The site on citrate lyase holo-[acyl-carrier protein] synthase from Bifidobacterium poses a mixed chemical problem. Exposed leucines and a methionine lie among arginines, lysines and a few acids, so a binder has to cover greasy surface while keeping charged groups either paired or in water. Here a 69-residue minibinder takes on that problem, with each candidate built on the baseline, meaning the best design so far. All structures and changes in binding come from calculation, not from measurement.

Target sequence: MDESGIMDGPPVDLRQMLQARDARVERQRSLLEDNPHSSLLHVGLRIAGPVKTGRALEEVFDQAVNRLHQLLEAGLLDQDVLHLPTGPEAFLVSLMPARELKEDVLDFEGYRPFCTLMDLDVLTLENGRLVKISREDLGRVPRPCLICERPAKECARSRRHRPEEIRSVVETLAGSGWEY

Starting binder: MLSEKEIEKMTDIEAAEEIIKLVKKNPQFAERTEILFNSIEELDKEEALEALRELLKELVEEEKKEKKQ

Predicted starting complex, target first:
């Protein structure tokens, strides 16, 4: 029995995660093809380890997405919220220009402790290709590691942190809930 | 068996399938695979493919060395 209870879903493997990534890309493309000249916000979670889901985790995720809906207001054209075995995901299509949307979601990442776990990608469709708006496009520093001040990619590539340490930080952030 | 040339032609899913097979045969490889599992969310698709291919090359070589002992 998982003592935390926050990530109590079944485990997934590498193949499932890669298939989920491919499916995500196709869904992102389809949404933007159906809504030309729009921006897409993809919402996921930065969960370490093979267990990517849990009842409490998904409830907090839904609360966070509801807050994003409020912030996007009348510009929201379409949405999809999926509770997948590979983790919850949300897809929000907005009239907001991509750069403005990216600025807003970067501000959202600091709103609550749970938001630190959120992976908020802004995409457009340009000449048939998905294009992400990066932090660098806005003159921002790279996304920080969950554990330290270093860039997240640097810590991941160097395998700096033990899996148990990463899982502990994730469980703490996920267990903080949405309300204070 | 699997050569470096064969690995360099694999898709990410093909490489992942081979890694999964190797871990089932060689449970000592599990922790290293978990470390990659943790990093893959921070990497883009091309970076993840490269990481999967490199891990697979490492595991194949280690399995060969262990069989010769």
């Amino acid at each position: 029995m998982d003592e935390s209870g926050i990530m109590d879903g079944p485990p997934v493997d590498l193949r499932q995660m890669l298939q989920a990534r491919d499916a995500r890309v196709e869904r992102q493309r389809s949404l933007l093809e159906d809504n030309p000249h729009s921006s897409l916000l993809h919402v996921g979670l930065r969960i370490a380890g093979p267990v990517k889901t849990g009842r409490a985790l998904e409830e907090v995720f839904d609360q966070a997405v509801n807050r994003l809906h409020q912030l996007l207001e009348a510009g929201l054209l379409d949405q999809d919220v999926l509770h997948l075995p590979t983790g919850p995901e949300a897809f929000l299509v907005s009239l907001m220009p991509a750069r403005e949307l990216k600025e807003d979601v970067l501000d959202f990442e600091g709103y609550r402790p749970f938001c630190t776990l959120m992976d908020l990608d802004v995409l457009t469709l340009e000449n048939g290709r998905l294009v992400k708006i990066s932090r660098e496009d806005l003159g921002r520093v790279p996304r920080p590691c969950l554990i330290c001040e270093r860039p997240a990619k640097e810590c991941a590539r160097s395998r700096r942190h033990r899996p148990e340490e990463i899982r502990s930080v994730v469980e703490t952030l996920a267990g903080s809930g949405w309300e204070y | 068996m699997l050569s470096e040339k064969e690995i360099e032609k694999m898709t990410d899913i093909e490489a992942a399938e081979e890694i999964i097979k190797l871990v089932k045969k060689n449970p000592q490889f599990a922790e290293r695979t978990e470390i990659l599992f943790n990093s893959i969310e921070e990497l883009d698709k091309e970076e993840a493919l490269e990481a999967l291919r490199e891990l697979l090359k490492e595991l194949v070589e280690e399995e060969k060395k262990e069989k010769k002992q």

## Candidate 1: F37M and E42T

Together, F37M and E42T bring a predicted gain in affinity. Both sit in the binder's third helix, which runs across the site. Phe37 lies against the target's Val12, Asp13, Leu14, Met17 and Pro50, and the slimmer methionine keeps Asp13, Leu14 and Pro50. Glu42 gives up salt bridges to the target's Arg46 and Arg143, while its replacement, threonine, rests against Ala152 and Lys153.

The binder's Ile13, Ile19 and Glu31 also find new packing. A flexible chain and a compact one may let the helices settle more comfortably, though neither mutation can be credited alone. Both enter the baseline.

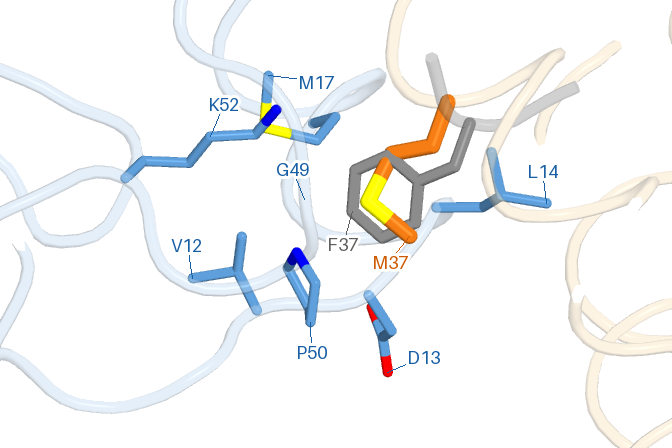
F37M with target residues including Asp13, Leu14, Met17 and Pro50, showing the old side chain in gray, the new one in orange and the target in blue. Dashes in these pictures mark polar contacts in a single prediction; the discussion ignores those that don't recur across predictions.

## Candidate 2: T42W and L43D

Predicted affinity holds steady with T42W and L43D. The tryptophan leaves threonine's partners, Ala152 and Lys153, for the target's Leu14, Met17, Leu18 and Arg21 in a shifted pose. In the binder's adjoining loop, Asp43 loses the backbone hydrogen bond that Leu43 makes to the target's Arg21. It pairs with Arg24 instead, but also approaches the acidic Asp121. The new hydrophobic cover and the mixed electrostatics may roughly cancel, and the baseline stays as it is.

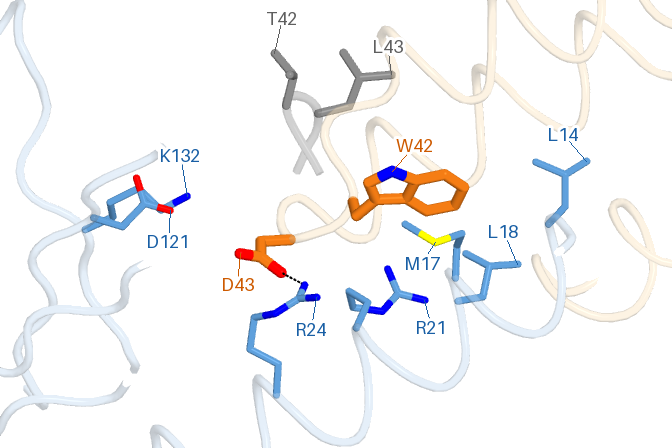
T42W and L43D near the target's Leu14, Met17, Leu18, Arg21, Arg24 and Asp121, with the old binder overlaid on the new pose.

## Candidate 3: I40V

I40V makes no real difference to the calculation. In the binder's third helix, Ile40 reaches the target's Leu14 and Leu18, whereas valine, one carbon shorter, reaches only Leu18. It is still branched and hydrophobic, which appears to be enough here. The baseline keeps isoleucine.

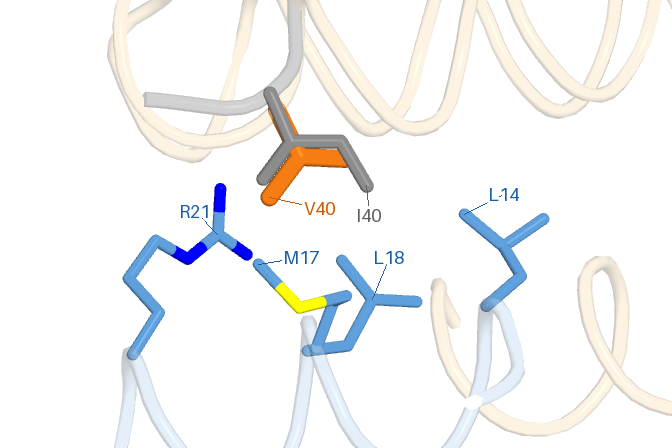
I40V beside the target's Leu14, Met17, Leu18 and Arg21.

## Candidate 4: E34Q

With E34Q, predicted affinity falls. The binder's Glu34, early in the third helix, lies against the target's Gly49 and Pro163 and forms a salt bridge with Arg167. Glutamine keeps that packing and adds Pro50, but the bridge is gone. Because the side chains are nearly the same shape, the missing negative charge is the likely cause. Glu34 stays.

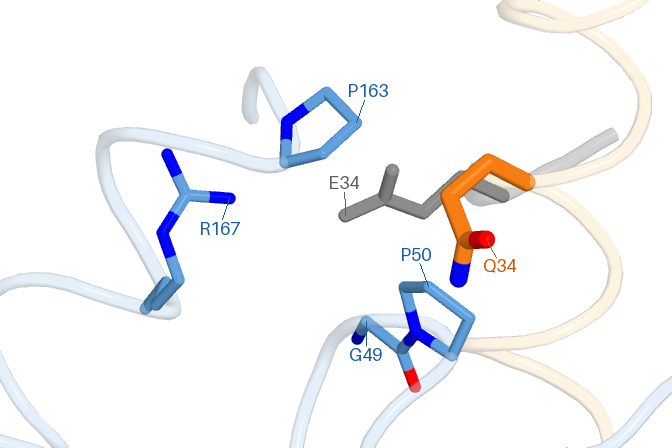
E34Q with the target's Gly49, Pro50, Pro163 and Arg167.

## Candidate 5: L55T

L55T is favored by the calculation. This position in the binder's fourth helix only grazes the target's Arg159, whether it holds leucine or threonine, so direct contacts do not explain the result.

Elsewhere, the binder's Glu17 regains a salt bridge to the target's Arg15, Leu36 meets Leu14, and Met37 meets Gly49, while the bridges to the target's Arg162 and Arg24 disappear. A smaller side chain may alter how the binder's helices sit together. Thr55 joins the baseline.

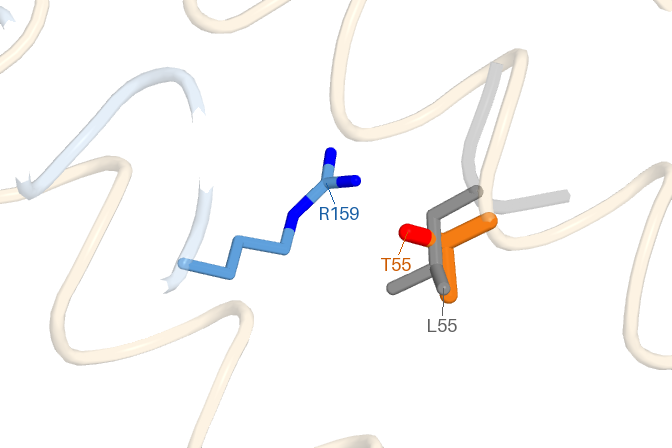
L55T and the target's Arg159.

## Candidate 6: S3T and T42Y

Combining S3T with T42Y leaves predicted affinity about where it was. Position 3, near the binder's N-terminus, has no lasting contact with the target in either form. Tyr42 keeps threonine's contacts with the target's Ala152 and Ala156, drops Lys153, and extends to hydrogen-bond with Arg46. Meanwhile the binder's Met37, Asn38 and Ile40 each lose some packing. There seems to be room for a ring, but no net benefit, and neither mutation is kept.

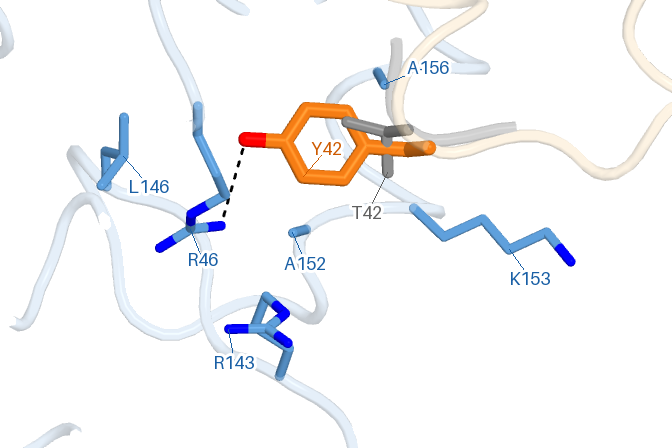
T42Y among the target's Arg46, Ala152, Lys153 and Ala156.

## Candidate 7: I35Y and N38D

The pair I35Y and N38D is neutral in the calculation. In the binder's third helix, tyrosine covers the same target residues as Ile35, namely Arg159 and Pro163. Asn38 touches the target's Ala48 and Ile166 and hydrogen-bonds to the backbone of Gly49; aspartate gives all this up and just brushes Ala156. New packing by the binder's Leu43 and Lys45 may compensate. The baseline is unchanged.

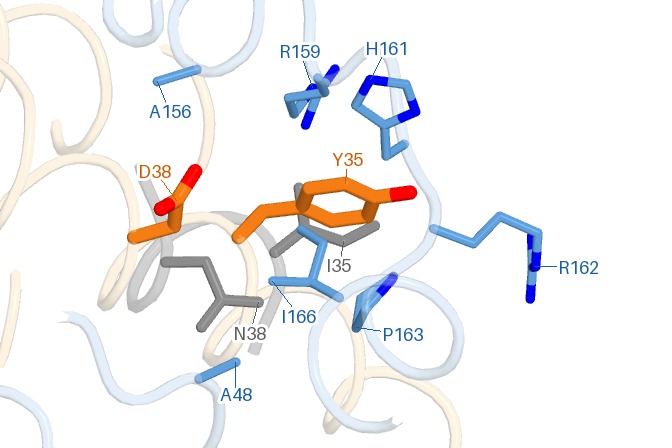
I35Y and N38D with target residues including Ala48, Ala156, Arg159, Pro163 and Ile166.

## Candidate 8: N38D and E41Q

Pairing N38D with E41Q produces a predicted loss. This time the binder's Asp38 retains the contacts with the target's Ala48 and Gly49 and forms a salt bridge to Lys52. One helical turn along, the binder's Glu41 surrenders its own bridge to that lysine. Gln41 stays against the target's Met17 and hydrogen-bonds to the backbone of Ile47.

Since N38D also appears in a neutral candidate, suspicion falls on E41Q, although neither is tested alone. Lys52 may be better served from position 41. Both mutations are dropped.

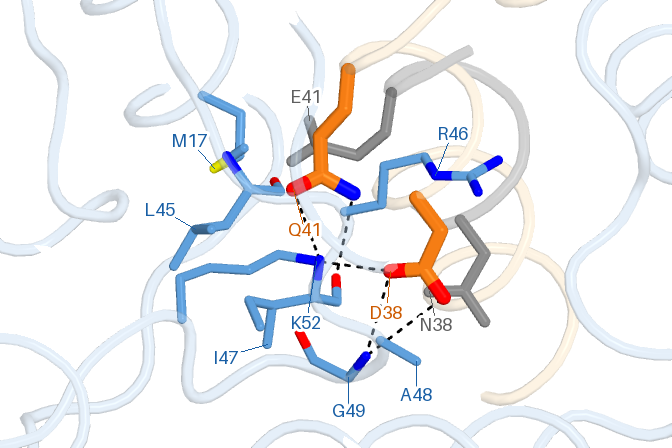
E41Q and N38D near the target's Met17, Ile47, Ala48, Gly49 and Lys52.

## Candidate 9: S39A

S39A yields neither a predicted gain nor a loss. The binder's Ser39 hydrogen-bonds to the backbone of the target's Ala156. Alanine cannot, but it still touches Ala156 and adds Arg159. Either small side chain seems to suit this part of the third helix, and serine remains.

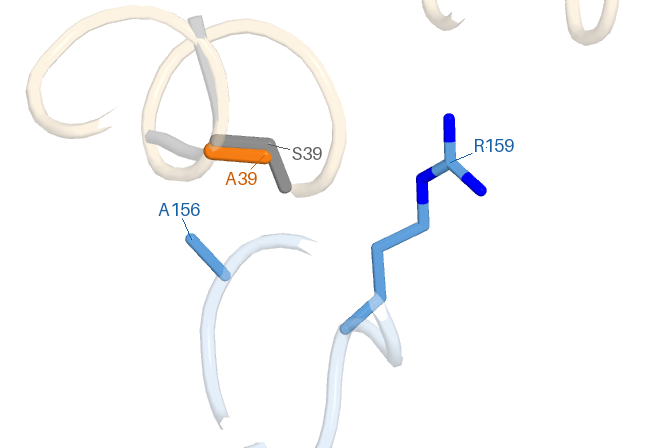
S39A next to the target's Ala156 and Arg159.

## Candidate 10: A16F and E41Y

When A16F and E41Y go in together, predicted affinity drops sharply. In the baseline, Ala16 of the binder's second helix sits against the target's Leu14, while Glu41 touches Met17 and pairs with Lys52. The mutant cannot be placed reliably on the target, so there are no new contacts to read. A ring may crowd the space that alanine fits, and tyrosine lacks the charge for Lys52, but these explanations cannot be separated. The baseline stands.

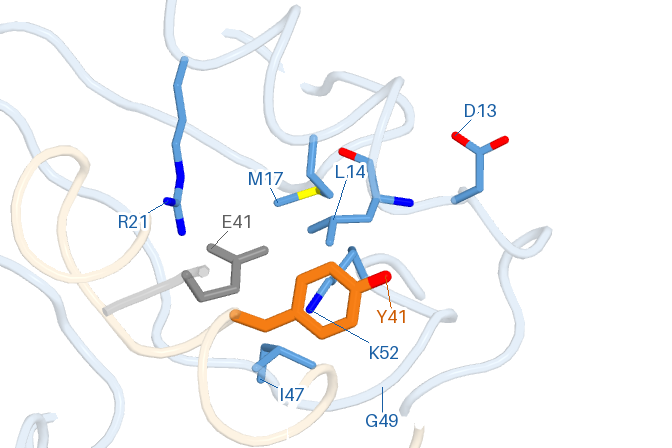
E41Y with target residues including Leu14, Met17, Arg21 and Lys52.

## Candidate 11: E34S and E47D

The calculation disfavors the combination of E34S and E47D. In the binder's fourth helix, Asp47 preserves glutamate's salt bridge to the target's Arg157. Ser34, however, keeps only the contact with the target's Pro163, losing Gly49 and the bridge to Arg167. The binder's Asn38 also lets go of Ala48 and Gly49. This agrees with E34Q and suggests again that position 34 needs its charge, though E47D could contribute. Neither is carried forward.

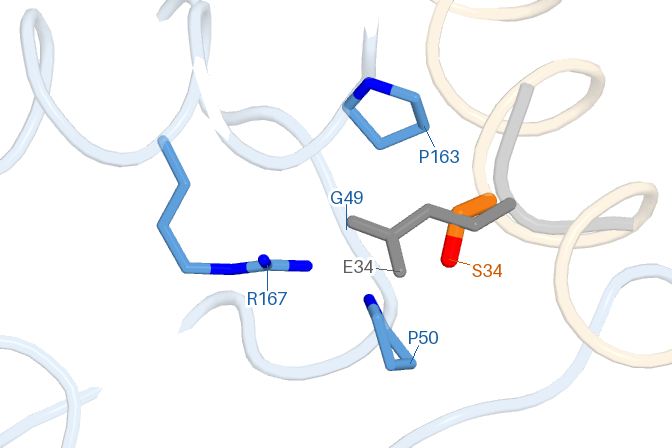
E34S with the target's Gly49, Pro50, Pro163 and Arg167.

## Candidate 12: D12E and E47S

For D12E with E47S, predicted affinity decreases. Like Asp12, the longer Glu12 in the binder's second helix touches the target's Leu18 and sits near the negative Asp22, but it adds a salt bridge to Arg21. Ser47 loses the bridge to the target's Arg157 and hardly reaches it. The binder's Ile40 also loses its contact with Met17 and its backbone hydrogen bond to Arg21. The new ion pair apparently fails to pay for these losses, and the baseline keeps Asp12 and Glu47.

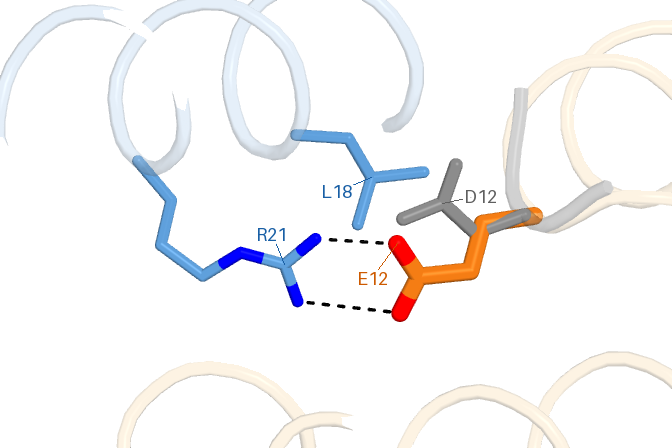
D12E beside the target's Leu18 and Arg21.

## Candidate 13: E17Q and I40D

E17Q and I40D together give a large predicted loss. In the binder's second helix, Gln17 can no longer form a salt bridge with the target's Arg15. Asp40 abandons isoleucine's contacts with the target's Met17 and Arg21 and pairs with Arg46 in a shifted pose, while the binder's Ile35 comes off Arg159 and Pro163.

Burying a carboxylate against hydrophobic surface is costly, which could explain why aspartate moves away where valine is tolerated. The lost Arg15 bridge may add to the damage. Both mutations are discarded.

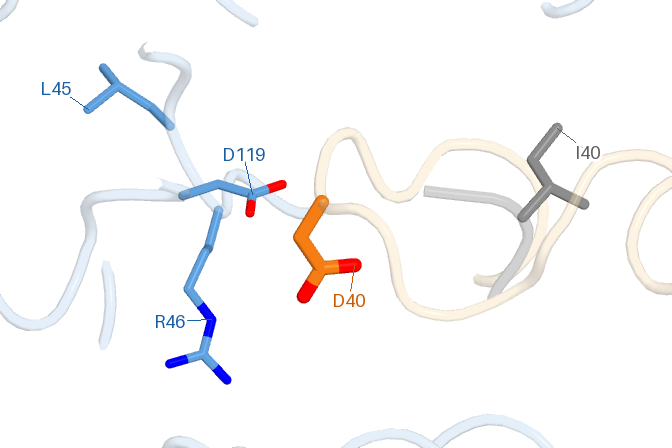
I40D near the target's Leu45, Arg46 and Asp119, with the old binder overlaid on the new pose.

## Candidate 14: L52D

L52D is disfavored by the calculation. From the fourth helix, the binder's Leu52 rests against the target's Leu18, whereas aspartate only skims Leu14 and Leu18. The binder's Ile13 and Thr33 lose their contacts with those leucines too. A short, charged side chain probably disturbs the hydrophobic cluster, and a new salt bridge from the binder's Glu54 to the target's Arg159 does not rescue it. Leucine stays.

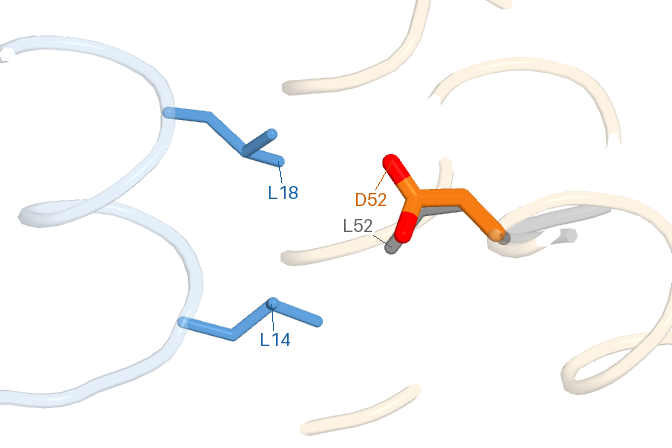
L52D facing the target's Leu14 and Leu18.

## Candidate 15: E31R and K45A

With E31R and K45A, predicted affinity is essentially unchanged. Glu31, in the binder's third helix, sits near the target's similarly charged Glu164; arginine turns that into a salt bridge and also touches Pro163. In the fourth helix, replacing Lys45 with alanine removes a bridge to the target's Asp22. One ion pair may simply offset the other, and the baseline is retained.

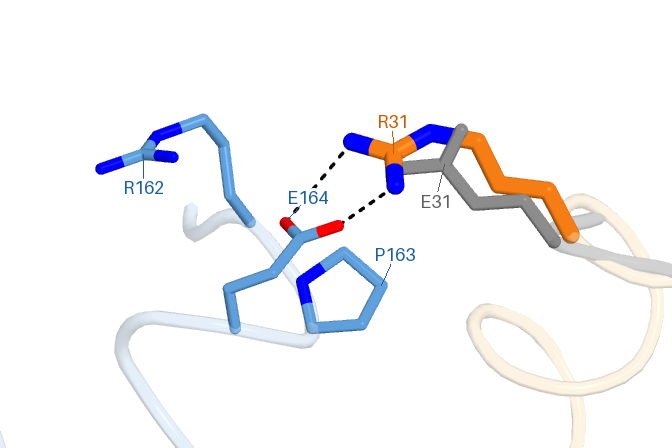
E31R with the target's Arg162, Pro163 and Glu164.

## What the predictions favor

The best design overall is candidate 5, which carries F37M, E42T and L55T. It has a confidently modelled interface and higher predicted affinity than the starting binder.

Final binder: MLSEKEIEKMTDIEAAEEIIKLVKKNPQFAERTEILMNSIETLDKEEALEALRETLKELVEEEKKEKKQ

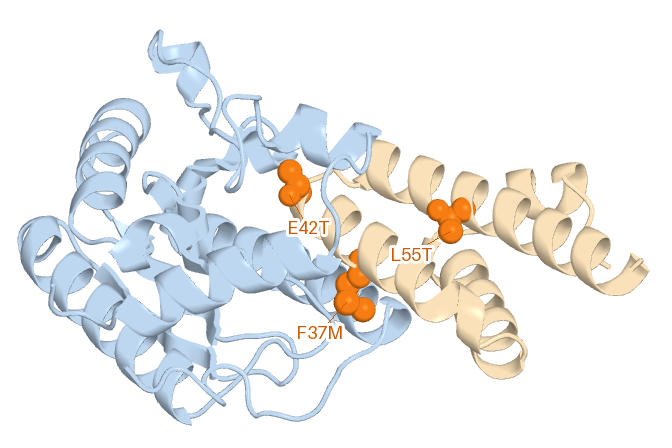
The final complex, with the target in pale blue, the binder in pale orange and the side chains that differ from the start as orange spheres.

The predictions favor nonpolar cover for the target's Leu14, Met17 and Leu18, supplied by the binder's Ala16, Met37, Leu52 and an isoleucine or valine at position 40. Around that patch they favor acids facing the target's basic residues. The binder's Glu34, paired with Arg167, is the clearest case. Glu41 with Lys52, an acid at position 47 with Arg157, and Glu17 with Arg15 also look useful, though that evidence comes from paired mutations.

Serine and alanine both suit binder position 39, positions 35 and 42 can accept rings, and threonine is preferred to leucine at 55. The changes to avoid are neutralizing Glu34, putting aspartate at 52 or probably at 40, and placing aromatic rings at 16 and 41 together. An added salt bridge is no guarantee of a predicted gain, especially when it comes at the cost of hydrophobic packing.